User: The target is a bacterial glycoside hydrolase family 13 N-terminal domain-containing protein.

Target sequence: MSSNVTIGSSAPLGATVQPSGVNFSVYSKNVSLVELLLFDSEDDIKPARVIALDAQKNRTYHYWHVLVPGLEPGQLYGFRATGEFNPKQGLRGRRAAVRPG

Starting antibody Fv, numbered sequentially along each chain: VH: EVQLVESGPALVKPTQTLTLTCSFSGFSLSTSSVDVSWIRQPPGKALEWLALIYDSGGKKYITYSSSLKTRLTISKDTSKSQVVLTMTNMDPVDTATYYCARDIDEDSDAGPGLDLWGRGTLVTVSS VL: QPVLTQPPSASGTPGQRVTISCSGSSSNINEMPVSWYQQVPGTAPKLLIYGNDERPSGVPDRFSGSKSATSASLAISGLQSEDEADYYCAAMDLGENPTVVFGGGTKLTVL

Here is the predicted structure of the unmutated complex.
């Protein structure tokens, strides 16, 4: 199955359905790592998949972005970030669902 | 307490190059990463953004106003806690108060905002 | 011309609620967060709202922001005489290079 991700676009923010997959973008400043978290169910505490974003390829200004093929509308997702100067790990924004295109 | 102060000449002749310095106090650019914008405001007119210098992925990046990009240069001197803007070929229409401002440093996905501004420095361009 | 369009003036009486609009496009307000600034004449601008609707510490909750499509709005409830100032919206405009764009400003008069 296609598990490869591509760079995506910094806009729009959130999750956007496109012909080639779902584009994700989140604003996060003063962080060294952002991870896209994909969940199977609203009740799941642990993500089913974690996609680490590359600070060199997947960041424009402070917008972190990635295009993930093979996702459907209704996919649950969230973001997790690691601080640059204080390496605490924390969720960014609320868990959300990919809206229909 | 963190402060920004703009400094530079109050009077510039047409065609000269303007150099403005934004000095930080209350923290050090050598130990903190901060995004800095320059903004100007002609007397009685709207705010106009000029330039931004920011850090991303361990590298420094710069973006300029599209209409002014050929005349602007911004740099950061971390050892002096200063950000410097130069603007070439000054003209009387460039008469304005020039501000430096930093981007908000809160843990949030809410986006950017200029939460700390210098007091501004008036630059008059006249023969 | 400013990329973001604001009415040049607005007015209200003490205690009223006033709103100030900011009209942009798909390359800025529709997709990017909006910030709002207050400028009392003779002073530097002060951040009121960032991230469309977030208030920095020290800004009273009678200031609120909202956004719908390509338009953003600043609301001031319980209007006070010290709210008489110029108000600016701003956002990133994303193209090949990200830039910042400001609205033309709105002069608020408290009658």
């Amino acid at each position: 199955m296609s598990s490869n991700v591509t760079i995506g676009s910094s806009a729009p923010l959130g999750a956007t359905v496109q012909p080639s997959g779902v584009n994700f973008s989140v604003y996060s400043k003063n962080v060294s790592l952002v991870e896209l978290l994909l969940f199977d169910s609203e009740d799941d505490i642990k993500p089913a998949r974690v996609i680490a974003l590359d600070a060199q390829k997947n960041r424009t200004y402070h917008y972190w972005h990635v295009l993930v093929p093979g996702l459907e509308p209704g996919q649950l997702y969230g973001f997790r970030a690691t601080g640059e100067f204080n390496p605490k790990q924390g969720l960014r924004g609320r868990r959300a669902a990919v809206r229909p295109g | 307490e963190v402060q920004l102060v703009e400094s530079g000449p109050a009077l510039v002749k047409p065609t000269q190059t303007l150099t403005l310095t934004c000095s930080f106090s209350g923290f050090s650019l050598s130990t903190s990463s901060v995004d800095v914008s320059w903004i100007r405001q002609p007397p009685g007119k709207a705010l106009e953004w000029l330039a931004l210098i920011y850090d991303s992925g361990g590298k420094k990046y710069i973006t300029y106003s599209s209409s002014l990009k050929t005349r602007l240069t911004i740099s950061k001197d971390t050892s002096k806690s200063q950000v410097v803007l130069t603007m070439t070929n000054m003209d009387p229409v460039d008469t304005a108060t020039y501000y430096c401002a930093r981007d908000i440093d809160e843990d949030s996905d809410a986006g950017p905002g200029l939460d700390l501004w210098g007091r501004g420095t008036l630059v008059t361009v006249s023969s | 011309q400013p990329v973001l369009t604001q009415p040049p003036s607005a007015s209200g009486t003490p205690g009223q609620r006033v709103t100030i609009s900011c009209s942009g496009s798909s390359s800025n307000i529709n997709e990017m967060p909006v910030s709002w600034y207050q400028q009392v004449p003779g002073t530097a601008p002060k951040l009121l709202i960032y991230g469309n609707d977030e208030r920095p510490s020290g800004v009273p909750d009678r200031f609120s922001g909202s956004k719908s499509a390509t338009s953003a709005s600043l609301a001031i409830s319980g209007l006070q005489s010290e709210d008489e100032a110029d108000y600016y919206c701003a956002a990133m405009d994303l193209g090949e290079n990200p830039t910042v764009v400001f609205g033309g400003g709105t002069k608020l008069t408290v009658l």

All structures and binding effects here are computed, and none of these antibodies has been made or measured.

What does swapping heavy-chain alanine 110 to tryptophan do?

Reply: The mutant is predicted to bind more weakly, so the starting design remains the incumbent. Ala110, in CDR-H3, only grazes target Tyr27. With tryptophan the complex cannot be placed reliably, perhaps because the loop cannot accommodate so large a ring.

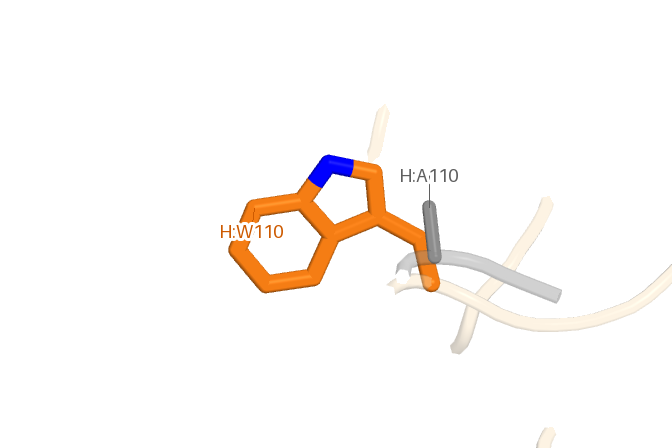
Heavy-chain alanine 110 to tryptophan, with no target residue near enough to draw; close-ups show old side chains in gray, new ones in orange and target residues in blue. Throughout, dashed lines are the polar contacts of just the one model drawn; some don't hold up in repeat predictions, and the text doesn't count them.

User: What about heavy-chain aspartate 107 to glycine?

Reply: Predicted binding is weaker, and the swap is dropped. Asp107 in CDR-H3 forms a salt bridge with target Arg92. Glycine removes the charge and may loosen the loop, though the mutant's pose is too uncertain to tell which matters.

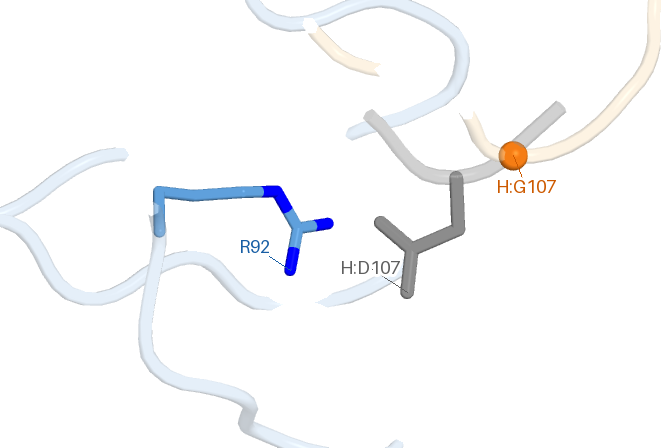
Heavy-chain aspartate 107 to glycine, with target Arg92.

User: And heavy-chain lysine 59 to arginine with light-chain asparagine 28 to aspartate?

Reply: This pair is predicted to bind more tightly and becomes the incumbent. In CDR-H2, Lys59 hardly reaches target Gln56, whereas arginine, with its broad hydrogen-donating tip, lies against it and hydrogen-bonds to it. Light-chain position 28 makes no lasting contact either way.

Elsewhere, heavy-chain Asp35 gains a hydrogen bond to target Tyr61, and light-chain Leu94 meets target Tyr63. Heavy-chain Asp107 and Asp109 let go of target Arg92 and Gly93, and light-chain Glu31 leaves target Ala11. The Arg92 bridge thus looks dispensable, and neither swap can be credited alone.

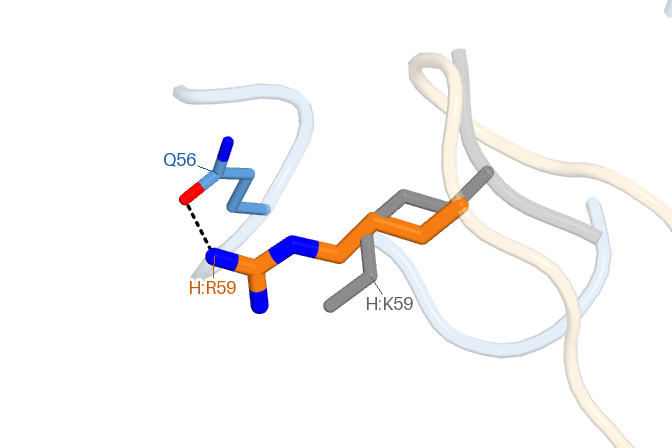
Heavy-chain lysine 59 to arginine, with target Gln56.

User: Suppose we swap light-chain glutamate 31 to leucine, leucine 94 to isoleucine and proline 98 to valine.

Reply: Predicted binding is about the same, so the incumbent stays. Leu31 in CDR-L1 rests on target Pro12 just as glutamate does. In CDR-L3, Ile94 adds target Thr60 to its contacts with Ser10 and Tyr63, and Val98 sits more firmly against target Tyr61. The extra packing brings no net gain.

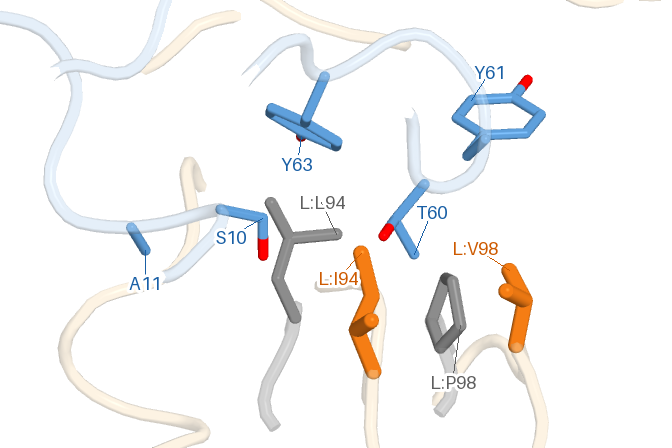
Light-chain leucine 94 to isoleucine and proline 98 to valine, with target Ser10, Thr60, Tyr61 and Tyr63.

User: How does light-chain aspartate 28 to valine fare?

Reply: It leaves predicted binding essentially unchanged and is not kept. Neither side chain, in CDR-L1, holds on to the target, so the charge here seems unimportant. Heavy-chain Asp103 loses its hydrogen bond to target Tyr61 at no evident cost.

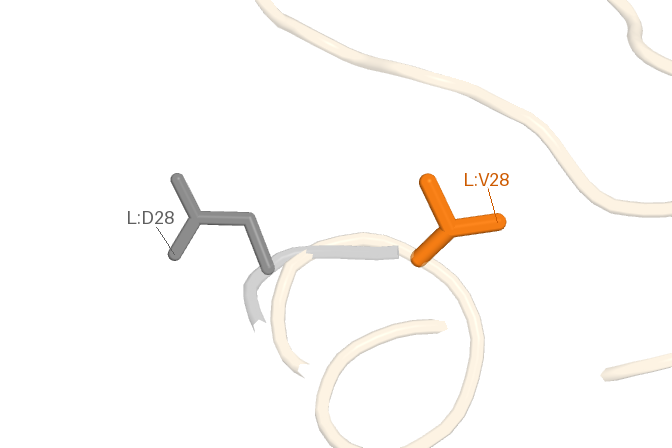
Light-chain aspartate 28 to valine, with the old binder overlaid on the new pose and no target residue near enough to draw.

User: What of heavy-chain isoleucine 104 to valine, alanine 110 to proline and glycine 111 to aspartate?

Reply: Together they are predicted to bind more weakly, and the incumbent holds. Val104 keeps the backbone hydrogen bond to target Lys29, while positions 110 and 111 still only brush target Tyr27. The contacts do not explain the loss; the swaps may restrict the shapes CDR-H3 can take.

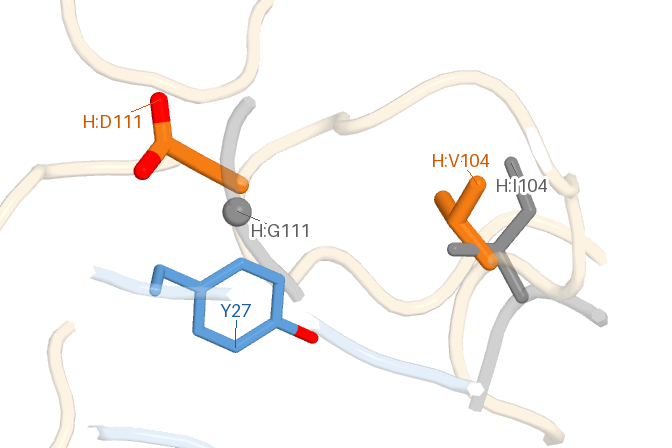
Heavy-chain isoleucine 104 to valine and glycine 111 to aspartate, with target Tyr27.

User: And heavy-chain aspartate 35 to tyrosine?

Reply: This mutant is predicted to bind far more weakly and is discarded. Asp35 in CDR-H1 forms a salt bridge with target Lys29 and hydrogen-bonds to target Tyr61 and His62. Tyrosine yields no dependable model of the complex, plausibly because a bulky, neutral ring crowds a polar junction suited to a small carboxylate.

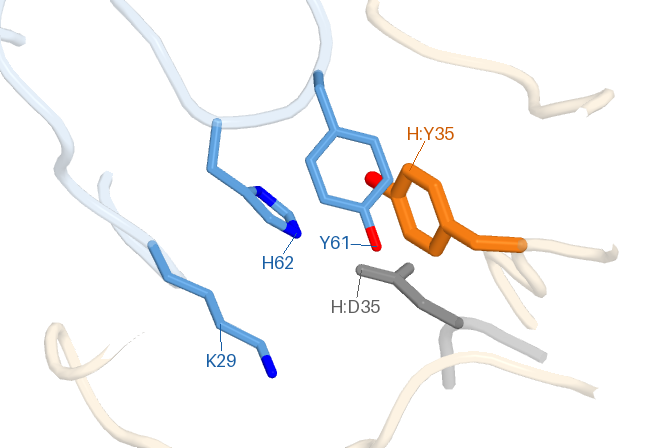
Heavy-chain aspartate 35 to tyrosine, with target Lys29, Tyr61 and His62.

User: What happens with heavy-chain arginine 59 to serine and light-chain leucine 94 to serine?

Reply: The prediction shows little change in binding, so neither is adopted. Heavy-chain Ser59 loses the hydrogen bond to target Gln56 and scarcely reaches it. Light-chain Ser94 trades packing against target Ser10 and Tyr63 for hydrogen bonding to Ser10. Either the changes offset each other or both positions are tolerant.

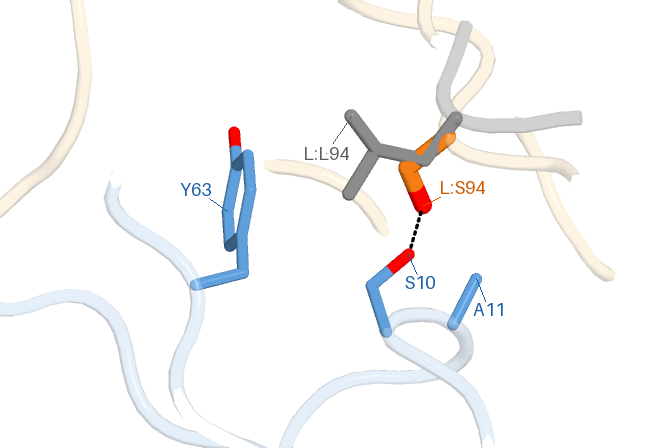
Light-chain leucine 94 to serine, with target Ser10, Ala11 and Tyr63.

User: Consider heavy-chain glycine 111 to arginine, with light-chain aspartate 28 to asparagine and glutamate 31 to aspartate.

Reply: Much weaker binding is predicted, and the incumbent stands. Beforehand, heavy-chain Gly111 skims target Tyr27 and light-chain Glu31 leans on target Pro12; afterward, the pose is unreliable. Asn28 merely restores the starting residue. I suspect Arg111, since both mutants replacing that glycine fare worse, but neither isolates it.

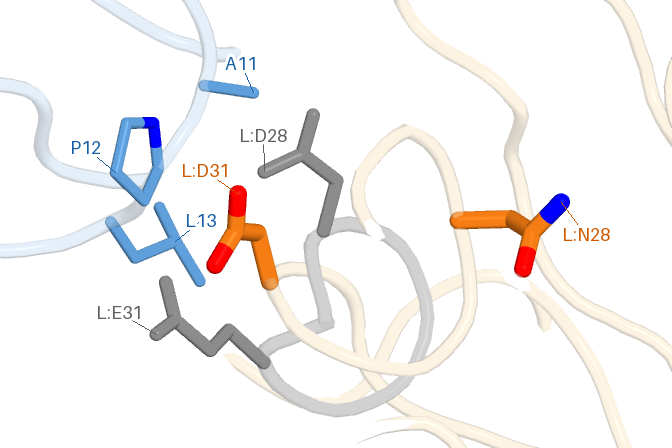
Light-chain glutamate 31 to aspartate and aspartate 28 to asparagine, with target Ala11, Pro12 and Leu13.

User: How about heavy-chain serine 56 to alanine?

Reply: Alanine is predicted to bind more tightly, making this the incumbent. Ser56 in CDR-H2 hydrogen-bonds to target Arg59, whereas Ala56 nestles against that arginine. A methyl group may suit the spot better because a hydroxyl must shed water to make its bond, often for little return.

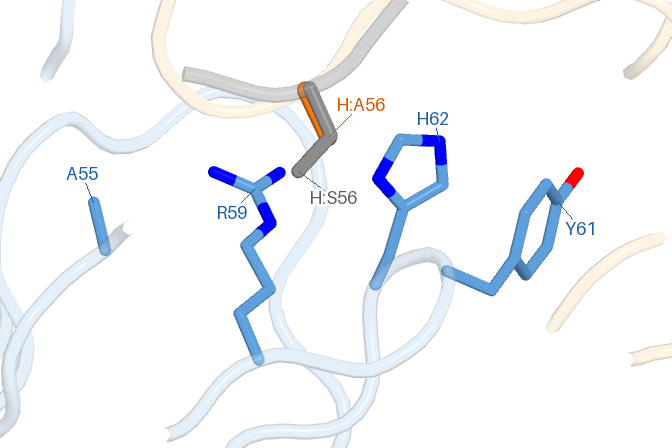
Heavy-chain serine 56 to alanine, with target Ala55, Arg59, Tyr61 and His62.

User: And heavy-chain tyrosine 54 to phenylalanine and glycine 57 to aspartate, plus light-chain glutamate 31 to asparagine?

Reply: Predicted binding stays roughly level, and the incumbent is retained. In CDR-H2, Phe54 still lies against target Tyr61, suggesting the hydroxyl is optional. Asp57 touches target Ala55 in place of glycine's backbone hydrogen bond to Gln56, and heavy-chain Arg59 also leaves Gln56. Light-chain Asn31 keeps the contact with target Pro12.

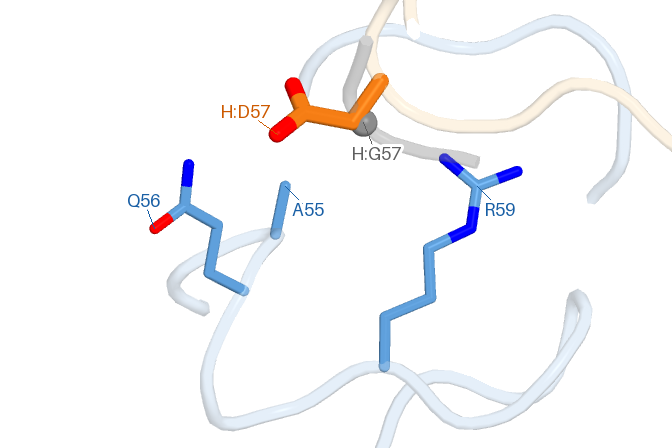
Heavy-chain glycine 57 to aspartate, with target Ala55, Gln56 and Arg59.

User: What about heavy-chain tyrosine 54 to isoleucine and isoleucine 104 to valine, with light-chain methionine 32 to valine?

Reply: These are predicted to bind more weakly and are set aside. Heavy-chain Ile54 touches target Tyr61 and His62, and Val104 keeps its backbone bond to target Lys29. Light-chain Val32, shorter than methionine, loses target Tyr63 and only grazes Ala11. Heavy-chain Ala56 loses target Arg59, while heavy-chain Arg59 moves from Gln56 to that same target arginine, bringing like charges together. Lost packing and repulsion could both contribute.

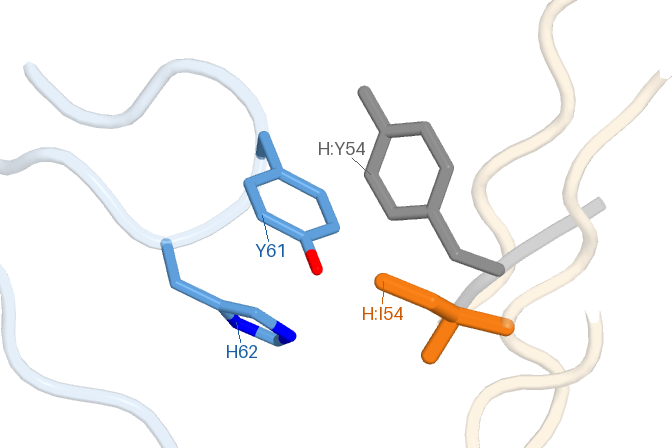
Heavy-chain tyrosine 54 to isoleucine, with target Tyr61 and His62.

User: What comes of heavy-chain aspartate 103 to proline, isoleucine 104 to proline and proline 112 to glycine?

Reply: The model predicts far weaker binding, so none is carried forward. Pro103 touches target Lys29 but cannot reproduce aspartate's salt bridge to it or hydrogen bond to target Tyr61. Pro104 keeps the backbone bond to Lys29, while Gly112 lacks the ring that rested on target Tyr27. Heavy-chain Asp35 also loses its Lys29 bridge, and heavy-chain Arg59 leaves target Gln56. Stripping both polar and nonpolar contacts from CDR-H3 probably accounts for the drop.

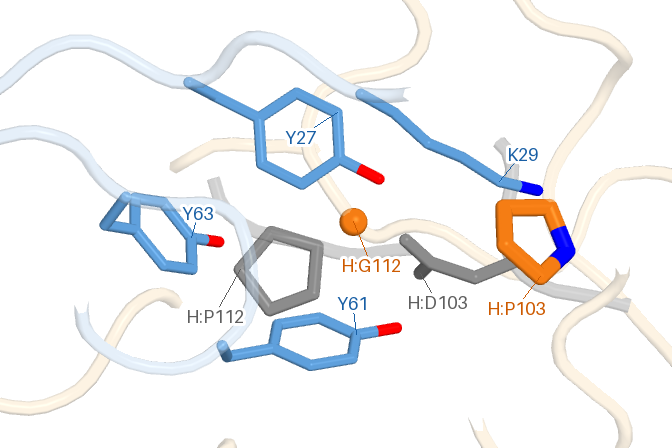
Heavy-chain aspartate 103 to proline and proline 112 to glycine, with target Tyr27, Lys29, Tyr61 and Tyr63 and the old binder overlaid on the new pose.

User: And light-chain proline 98 to isoleucine?

Reply: Tighter binding is predicted, and this mutant takes over as incumbent. Ile98 actually touches target Thr60 and Tyr61 more lightly than proline does, so its own contacts do not explain the gain. Heavy-chain Asp103 gains a hydrogen bond to target Tyr27, and light-chain Leu94 shifts from target Ser10 to Thr60. Heavy-chain Arg59 and Asp109 lose packing against target Gln56 and Arg92, respectively. Replacing proline may let the interface settle differently.

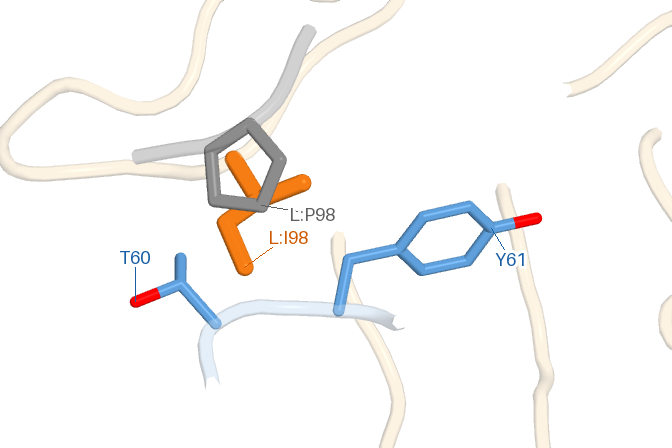
Light-chain proline 98 to isoleucine, with target Thr60 and Tyr61.

User: What about heavy-chain valine 36 to isoleucine and aspartate 103 to glutamate, with light-chain leucine 94 to isoleucine?

Reply: The combination is predicted to bind more tightly and becomes the incumbent. Heavy-chain position 36 stays clear of the target, and light-chain Ile94 keeps leucine's contacts with target Thr60 and Tyr63. The longer heavy-chain Glu103 hydrogen-bonds to target Tyr27 and Tyr61 and lies along Lys29 and Tyr61.

Target Lys29 changes heavy-chain partners: its salt bridges pass from positions 35 and 103 to Asp105, and its bond to the binder's backbone passes from Ile104 to Ser33. Heavy-chain Pro112 also reaches target Tyr63. Glutamate's reach is a plausible cause, but it is not tested alone.

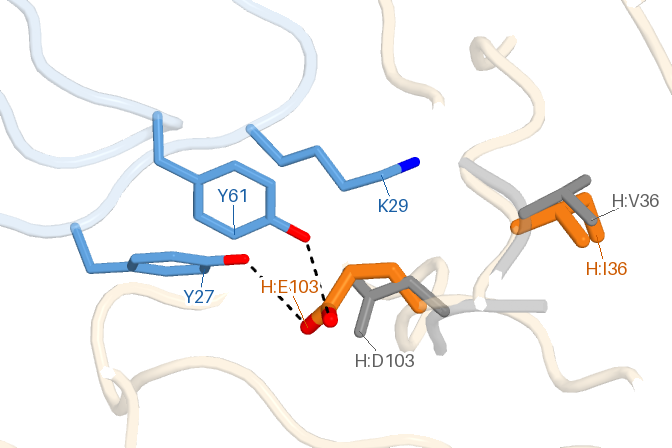
Heavy-chain aspartate 103 to glutamate and valine 36 to isoleucine, with target Tyr27, Lys29 and Tyr61.

User: Which design is best overall?

Reply: This incumbent, which is predicted to bind far more tightly than the start, with moderate confidence in its modelled interface. It carries heavy-chain Ile36, Ala56, Arg59 and Glu103, and light-chain Asp28, Ile94 and Ile98.

Its sequence: VH: EVQLVESGPALVKPTQTLTLTCSFSGFSLSTSSVDISWIRQPPGKALEWLALIYDAGGRKYITYSSSLKTRLTISKDTSKSQVVLTMTNMDPVDTATYYCAREIDEDSDAGPGLDLWGRGTLVTVSS VL: QPVLTQPPSASGTPGQRVTISCSGSSSDINEMPVSWYQQVPGTAPKLLIYGNDERPSGVPDRFSGSKSATSASLAISGLQSEDEADYYCAAMDIGENITVVFGGGTKLTVL

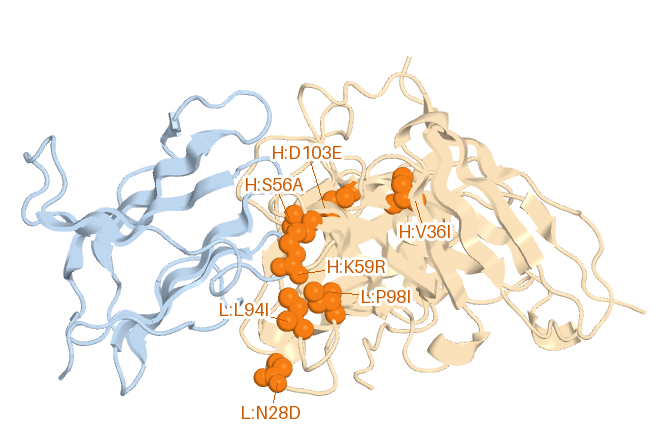
The final complex, with the target in pale blue, the binder in pale orange and side chains that differ from the start as orange spheres.

User: What does this target want from a binder?

Reply: The predictions favor acidic side chains around target Lys29: a small one at heavy-chain 35, which also bonds to target His62, glutamate at 103 reaching target Tyr27 and Tyr61, and aspartate at 105. Heavy-chain Asp107, which pairs with target Arg92 again in the final model, is preferred to glycine.

They also favor nonpolar cover for the target's tyrosines. Heavy-chain Leu52 and an aromatic ring at 54 join light-chain Met92 and Ile98 against Tyr61. Light-chain Met32, Pro33 and Ile94 surround Tyr63, with heavy-chain Pro112 spanning it and Tyr27. Beside target Arg59, alanine is preferred to serine at heavy-chain 56. Light-chain 28, 31 and 94 appear more forgiving.

The predictions disfavor bulky rings at heavy-chain 35 and 110. Less certainly, since these swaps come in groups, they disfavor replacing heavy-chain Gly111, moving prolines around CDR-H3 and shortening light-chain Met32.